The target is a Rieske domain-containing protein.

Target sequence: MWVKVLDSAPKEGTMVKVTADDKNLFVTMNNGTLYAAENRCPHEDIELTLGCLKGNRVKCSLHGYSFDLVTGDSSEEDVDNMLTYPVKQENNEIYIEV

Starting antibody Fv, numbered sequentially along each chain: VH: EVQLVESGGGLIQPGGSLRLSCVVSGFIFSKYALSWIRQAPGKGLEWVSVISFAGLTYYADSVKGRFTISRDSSQNTLYLQMNSLRAEDTAVYYCARLHGRFDAWGQGTLVTVSS VL: DIQMTQSPSPLSASVGDRVTITCQASQDVDTDVNWYQQKPGKAPKLLIHDANKLYAGVPSRFSGSGSGTDFTFTISSLQPEDIATYYCQQNGGSSLTFGGGTKVEIK

Predicted structure:
């Protein structure tokens, strides 16, 4: 089910907190590509939007663990991966599939 | 022991279809992204496609619309469905485990696309 | 797709020489670059990840450096067993592209 979450794409290099189907997610535009993921650090349950983008990863503000925007892969094998979601832009609006 | 074993390669005519399989063992399948990488005879490595642990897929521009990557966790198997094959798709196809880097590779399976 | 331009190719050197291989990314990939070694007839194997981190079990004569668009791989003292083709590879976008490779041969 595709859910509208934003009226337009986030500014390049920013993360925007969104809600879809009662899930706390974020959308980001990085190097011209849209990504969406669960807005929760798998290690500490802190919101990833409190951190920053570094390369094609989101870096958690609390412990510095990072997660790949494409695969969700954590920087540490002992830390669970970030859950990623399909995202698209149609008629300027942003949708996530949940 | 981490193992990845490709199969399904062979000789096919242009425009044909072929499905590759990669059976994996020695690691938790659901934790890792998996990828196909190919190498034409005498040429370099070319990334083809990746599927994340969550099932999201990405493709090289050269194969978009023709190839489909998929995974089946019940069989610990990665697939590559290749349609509309062209001569330039001739290569050894490797499957590889990805967690920020390709740290385990199969031995490859040869696909030859020729008249 | 992000392009990775690798040089030199090929490269001839003597045992004991310092060998340097470079990769240039077509856009900023931060430190998301890995280096692989491939010997004829074999699958590639990982040497360096995240630009400068040595993979477990890899000899310390191999090293990497760089960030952004320019990356360097170094063999500090070339050994006979280092005859291989070396590839850079990037995770800085939605494609996971490789450089064209550098074949290292002994003079």

All structures and changes in binding described here are computed, not measured.

## Variant 1

Problem: Is there any binding benefit from K to I at heavy-chain position 31 together with D to N at light-chain position 32?

Solution: None. The pair is a large predicted liability, and the starting design remains the template, the best design so far. Heavy-chain K31 hydrogen bonds to the backbone of target E77 and, through its own backbone, to target N81. Light-chain D32 only grazes target G55, N56 and R57. The variant cannot be placed reliably on the target. Each edit removes a charge that may suit its surroundings, but neither can be singled out.

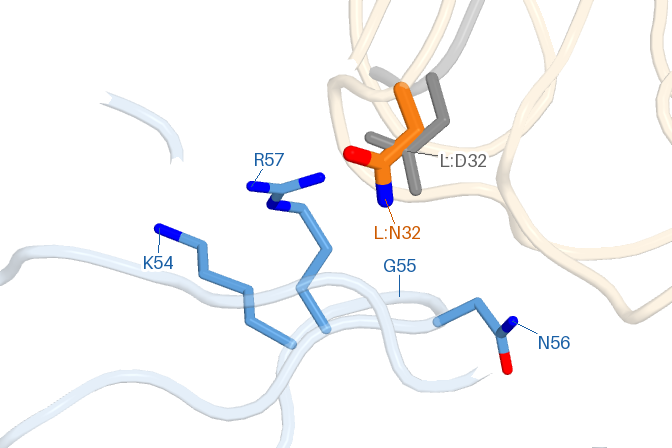
The light-chain D to N edit at position 32, with the old side chain gray, the new one orange and target K54, G55, N56 and R57 blue. Here and below, any dashes link polar atoms that lie close in one sampled model; the description keeps to bonds found in a majority of the models.

## Variant 2

Problem: Does Y to W at heavy-chain position 58, with G to W at light-chain position 93, disrupt association with the target?

Solution: Yes, predicted association is severely disrupted, so the template stays. Heavy-chain Y58 rests against target V70, and the backbone of light-chain G93 hydrogen bonds to target N56. No trustworthy bound arrangement emerges for the variant. Replacing glycine with a bulky ring could distort its loop, though the two edits cannot be separated here.

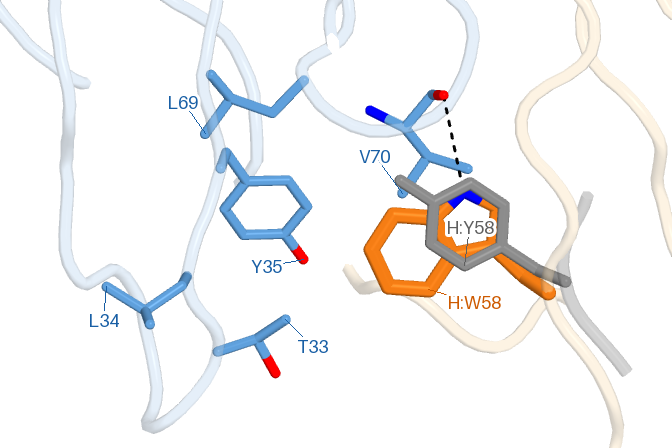
Heavy-chain Y to W at position 58, near target T33, Y35 and V70.

## Variant 3

Problem: Is the variant with H to F at heavy-chain position 99 a poorer binder than the template?

Solution: No, it is predicted to be an equivalent binder, and the edit is not kept. H99 lies against target D73, S74 and E77 and hydrogen bonds to target N81. Phenylalanine cannot make that bond, but keeps the packing and extends it to target E76. The added contact may offset the loss, or the bond may contribute little.

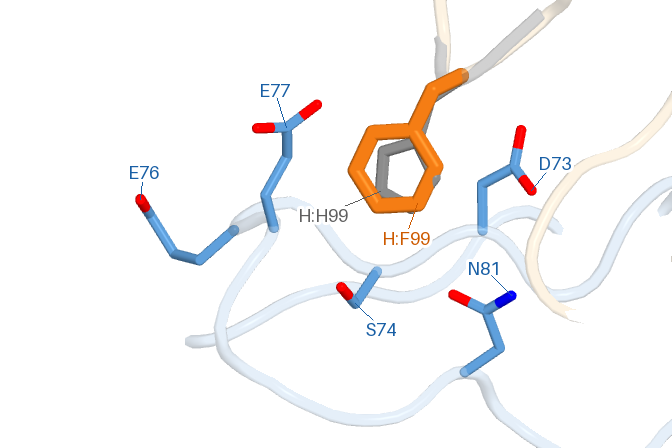
Heavy-chain H to F at position 99, with target D73, S74, E76, E77 and N81.

## Variant 4

Problem: Where does the variant with F to W at heavy-chain position 53 and G to Y at light-chain position 93 land relative to the template?

Solution: Far below it in predicted binding, and both edits are dropped. Heavy-chain F53 nestles against target N81, M82 and L83, while light-chain G93 makes its backbone bond to target N56. The variant's placement is too uncertain to show new contacts. As in variant 2, an aromatic replaces G93, which casts suspicion on that edit, but the larger ring at 53 could also be responsible.

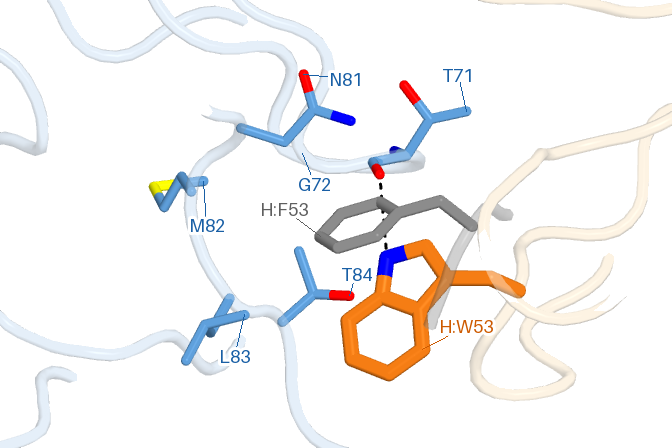
Heavy-chain F to W at position 53, near target N81, M82 and L83.

## Variant 5

Problem: Should L to V at heavy-chain position 56 be considered a gain-of-binding edit?

Solution: Yes, the variant gains predicted binding and becomes the template. Valine covers the same target residues as leucine: T84, Y85 and P86. Elsewhere, heavy-chain S52 gains a hydrogen bond to target T84 and heavy-chain Y58 reaches target Y35, while heavy-chain Y32 loses its bond to target E77. The shorter side chain may let the CDR-H2 loop settle closer.

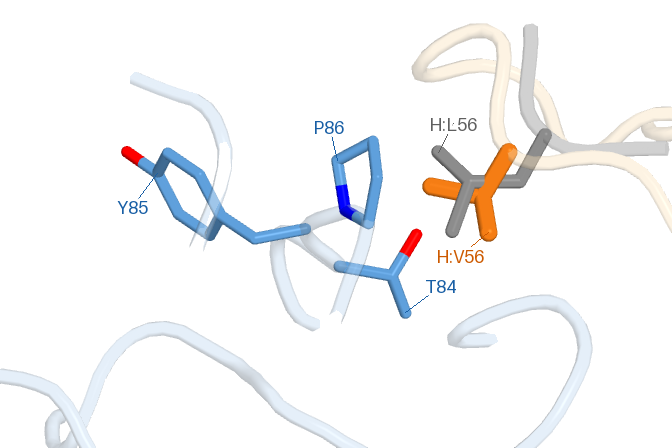
Heavy-chain L to V at position 56, with target T84, Y85 and P86.

## Variant 6

Problem: Could you tell me whether H to K at heavy-chain position 99 loses or gains affinity relative to the template?

Solution: Neither gain nor loss is predicted, so histidine stays. Lysine keeps the contact with target D73 but gives up target S74 and the hydrogen bond to target N81. A positive charge might seem to suit this acidic loop, yet no salt bridge appears. Taken with variant 3, this suggests a tolerant position.

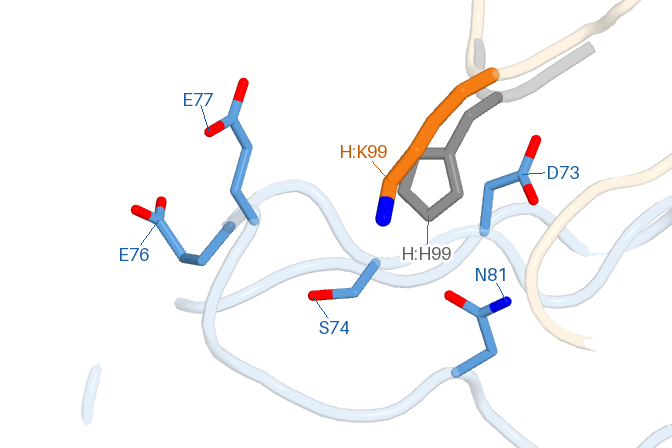
Heavy-chain H to K at position 99, near target D73, S74, E77 and N81.

## Variant 7

Problem: Is there any binding benefit from G to F at light-chain position 92?

Solution: None. The edit is a large predicted liability and is discarded. G92 only brushes target N31 and N56. Phenylalanine leans on target G55 and makes a backbone hydrogen bond to target N56, but heavy-chain H99 loses its bond to target N81 and light-chain S94 its backbone bond to target Y35. Making room for a side chain probably shifts the CDR-L3 loop, costing more than the new contacts return.

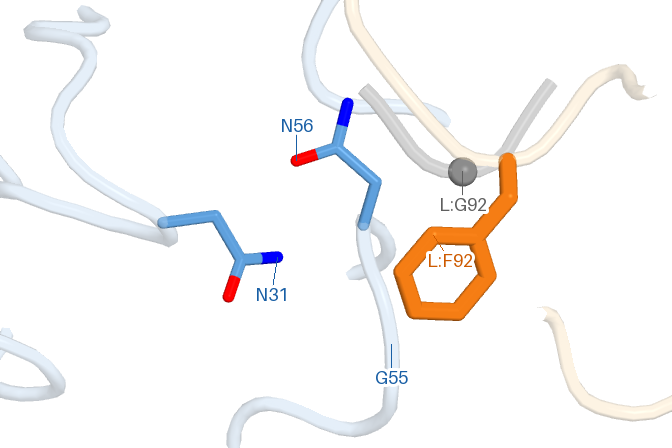
Light-chain G to F at position 92, with target N31, G55 and N56.

## Variant 8

Problem: Does F to I at heavy-chain position 53 disrupt association with the target?

Solution: Yes, predicted association is strongly disrupted, and phenylalanine stays. Isoleucine still touches target N81 but leaves M82 and L83, instead contacting target D73 and forming a backbone-to-backbone hydrogen bond with target T71. Heavy-chain L98 gains contact with T71, while heavy-chain K31 and H99 lose their bonds to N81. A branched side chain apparently cannot replace the flat ring against this hydrophobic patch.

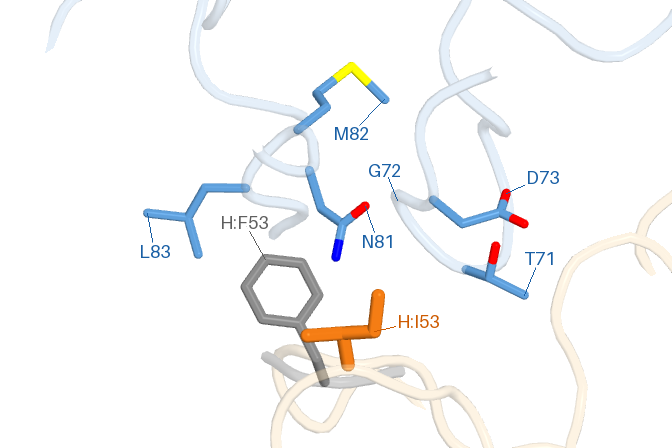
Heavy-chain F to I at position 53, with target T71, D73, N81, M82 and L83.

## Variant 9

Problem: Is the variant with Y to L at heavy-chain position 58 a poorer binder than the template?

Solution: Yes, it is predicted to be a much poorer binder and is set aside. Y58 spans target Y35 and V70, whereas the leucine variant has no dependable modelled position on the target. Leucine is hydrophobic but shorter, so the position probably needs the breadth and reach of an aromatic ring.

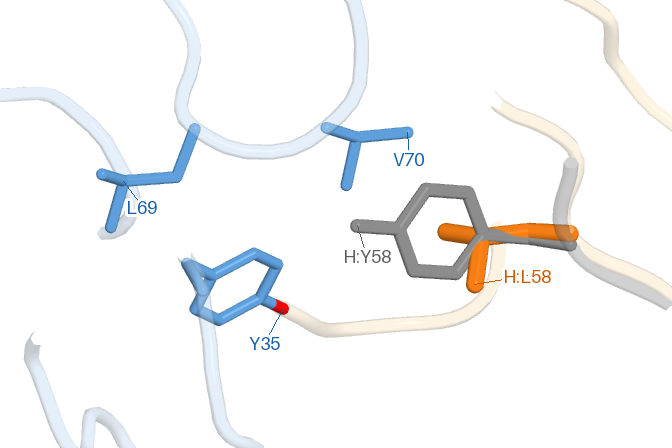
Heavy-chain Y to L at position 58, near target Y35, L69 and V70.

## Variant 10

Problem: Where does the variant combining H to K at heavy-chain position 99 and G to F at light-chain position 92 land relative to the template?

Solution: Far below it in predicted binding, so neither edit is kept. Heavy-chain K99 again retains only target D73. Light-chain F92 presses on target N31, G55 and N56, with a backbone bond to N56, and light-chain S94 again loses its bond to target Y35. Alone, the lysine is neutral and the phenylalanine very damaging, so F92 is the likely cause.

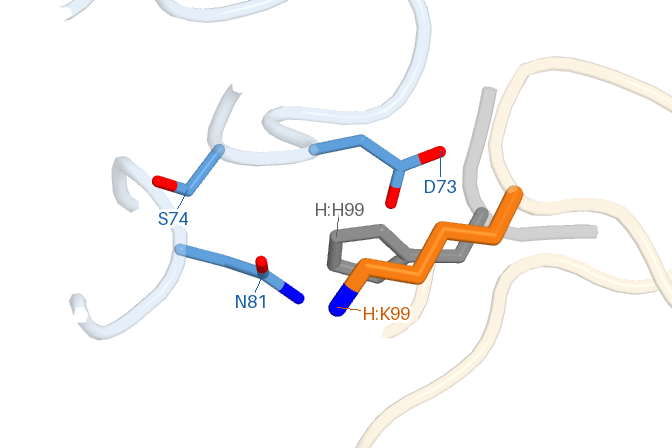
Heavy-chain H to K at position 99, with target D73, S74 and N81.

## Variant 11

Problem: Should G to K at light-chain position 92 be considered a gain-of-binding edit?

Solution: No, it loses a great deal of predicted binding, and glycine stays. G92 sits lightly beside target N31 and N56, and the lysine variant yields no credible complex. With both an aromatic and a flexible, charged side chain faring badly, the loop probably depends on glycine's small size or backbone freedom.

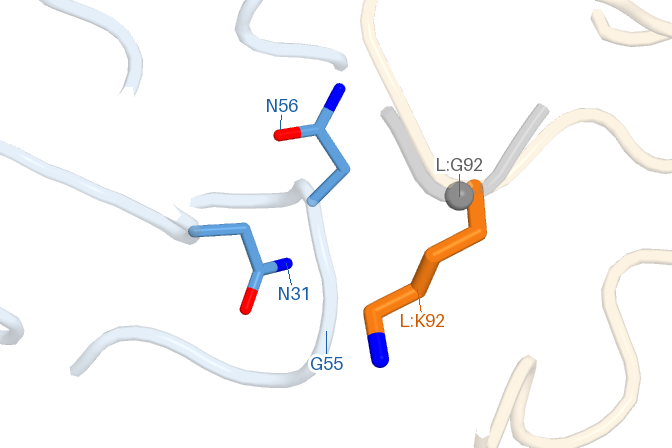
Light-chain G to K at position 92, near target N31, G55 and N56.

## Variant 12

Problem: Does the variant with Y to W at heavy-chain position 58 and L to V at heavy-chain position 98 lose or gain affinity?

Solution: Neither, by prediction, and the template is unchanged. Tryptophan keeps tyrosine's contacts with target Y35 and V70, adds target T33 and hydrogen bonds to the V70 backbone. At position 98, leucine and valine alike only skim target T71 and D73. The contacts do not explain why the richer interface brings no gain.

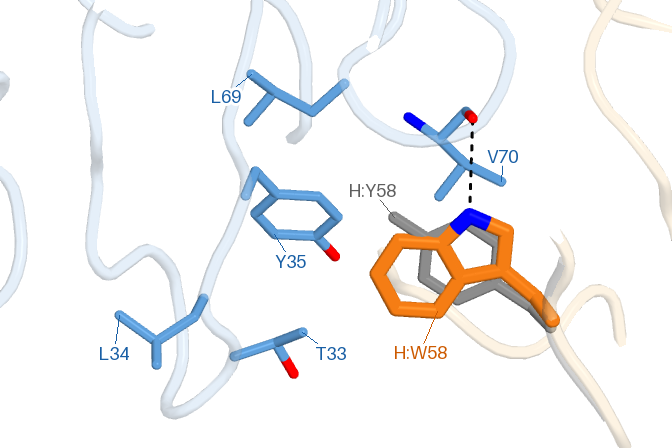
Heavy-chain Y to W at position 58, with target T33, Y35 and V70.

## Variant 13

Problem: Is there any binding benefit from A to N at heavy-chain position 54 together with S to N at light-chain position 94?

Solution: Yes, a predicted benefit, and both edits enter the template. Heavy-chain A54 hardly reaches target L83 and T84, whereas asparagine lies against L83 and hydrogen bonds to both the backbone and side chain of T84. Light-chain N94 keeps serine's backbone bond to target Y35 and also packs against that residue. Light-chain D28 gains a backbone bond to target N31, while heavy-chain S52 loses its bond to T84 and heavy-chain Y58 its contact with Y35. Both amides plausibly suit these partly polar surfaces, but the credit cannot be divided.

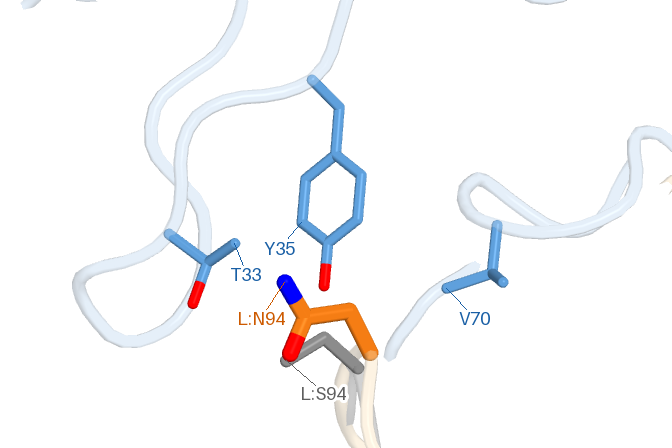
Light-chain S to N at position 94, with target T33, Y35 and V70.

## Variant 14

Problem: Does Y to W at heavy-chain position 58, on its own, disrupt association with the target?

Solution: No, predicted association is promoted, and this variant becomes the template. Tyrosine here touches only target V70. Tryptophan covers target T33, Y35 and V70 and hydrogen bonds to the V70 backbone, probably through its ring NH. Light-chain N94 trades its backbone bond to Y35 for a bond to T33, and light-chain D28 loses its bond to target N31. The larger ring seems to fill this surface better. Variants 2 and 12 may differ because of their accompanying edits or earlier templates.

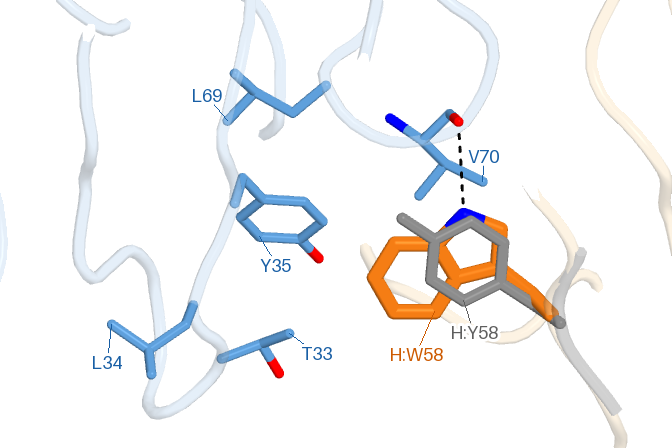
Heavy-chain Y to W at position 58, beside target T33, L34, Y35 and V70.

## Variant 15

Problem: Is the variant with F to T at heavy-chain position 53 a poorer binder than the template?

Solution: Yes, it is a poorer predicted binder and is not kept. Phenylalanine's packing against target N81, M82 and L83 gives way to faint contact with target T71, D73 and N81. Heavy-chain S52 regains its bond to target T84, but heavy-chain H99 loses target S74 and N81, and light-chain N94 its bond to target T33. Threonine appears too small and polar to cover the hydrophobic patch.

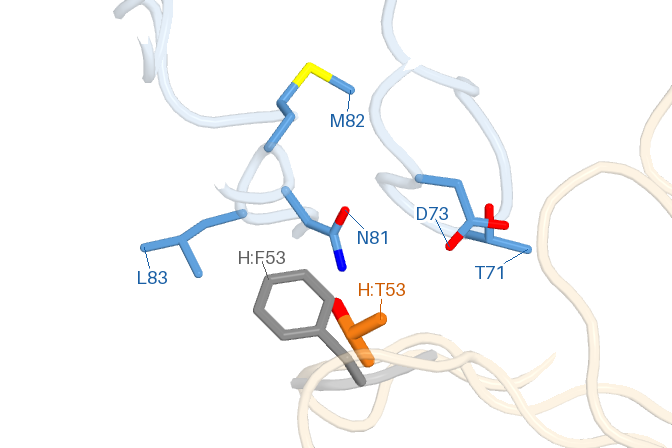
Heavy-chain F to T at position 53, with target T71, D73, N81, M82 and L83.

## Variant 16

Problem: Where does the variant with F to M at heavy-chain position 53 and D to S at light-chain position 30 land relative to the template?

Solution: Far below it in predicted binding, so the template stands. Methionine keeps target N81 and L83 but misses M82. Light-chain D30 forms a salt bridge with target K54 and rests on target G55, while serine loses the bridge and scarcely meets G55. Light-chain N94 also stops packing on target T33. New bonds from heavy-chain S52 to target T84 and heavy-chain R101 to target E77 apparently do not compensate. Either edit, or both, could be responsible.

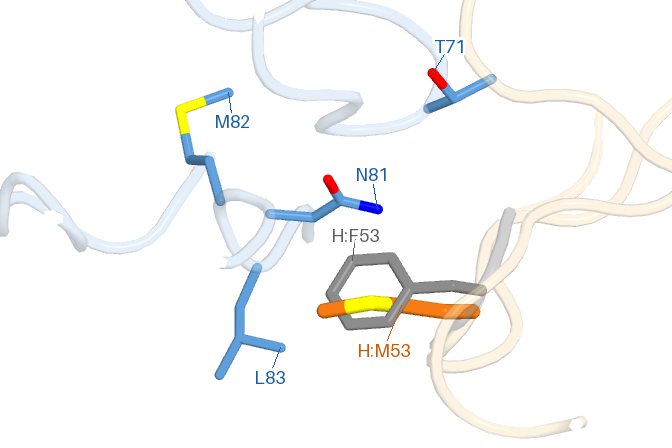
Heavy-chain F to M at position 53, with target N81, M82 and L83.

## Variant 17

Problem: Should N to A at heavy-chain position 54, with V to N at heavy-chain position 56, be considered a gain-of-binding variant?

Solution: No, it loses much of its predicted binding and is dropped. Alanine gives up both hydrogen bonds to target T84 and the close fit against target L83. Asparagine at 56 keeps valine's contacts with target T84, Y85 and P86 and adds a bond to the Y85 backbone. Heavy-chain R101 gains a salt bridge with target E77, while light-chain N94 stops packing on target Y35. Both the lost bonds and a polar group against the Y85 and P86 rings may contribute.

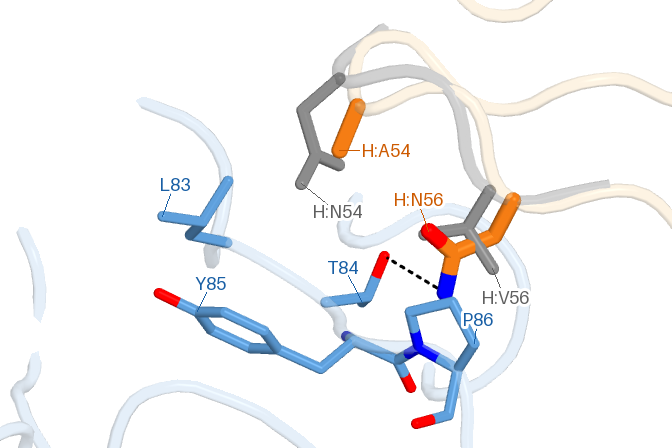
Heavy-chain N to A at position 54 and V to N at position 56, with target L83, T84, Y85 and P86.

## The final design

The best design is variant 14, with a confidently modelled interface and far better predicted binding than the start. It carries heavy-chain A to N at 54, L to V at 56 and Y to W at 58, plus light-chain S to N at 94.

Final sequence: VH: EVQLVESGGGLIQPGGSLRLSCVVSGFIFSKYALSWIRQAPGKGLEWVSVISFNGVTWYADSVKGRFTISRDSSQNTLYLQMNSLRAEDTAVYYCARLHGRFDAWGQGTLVTVSS VL: DIQMTQSPSPLSASVGDRVTITCQASQDVDTDVNWYQQKPGKAPKLLIHDANKLYAGVPSRFSGSGSGTDFTFTISSLQPEDIATYYCQQNGGNSLTFGGGTKVEIK

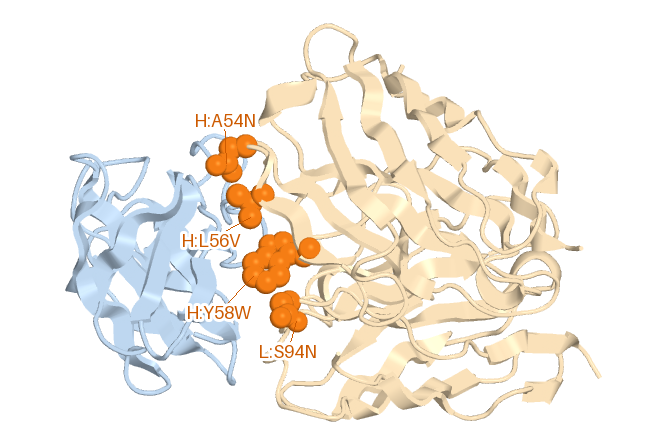
The whole final complex, with the target pale blue, the binder pale orange and side chains that differ from the start as orange spheres.

## What this target wants

The predictions favor an interface built around CDR-H2: phenylalanine at heavy-chain 53 against target N81, M82 and L83, compact valine at 56 against target T84, Y85 and P86, and tryptophan at 58 across target T33, Y35 and V70. They also favor, as a pair, asparagines at heavy-chain 54 and light-chain 94, which hydrogen bond to target T84 and T33 respectively in the final model. Heavy-chain 99 is permissive, with H, F and K performing alike.

The predictions argue against isoleucine or threonine at heavy-chain 53, leucine at heavy-chain 58 and large side chains in place of light-chain G92. Light-chain G93, light-chain D30 with its salt bridge to target K54, light-chain D32 and heavy-chain K31 also look worth preserving, though each is changed only alongside another edit. An added contact is no guarantee of better predicted binding, especially when it displaces others.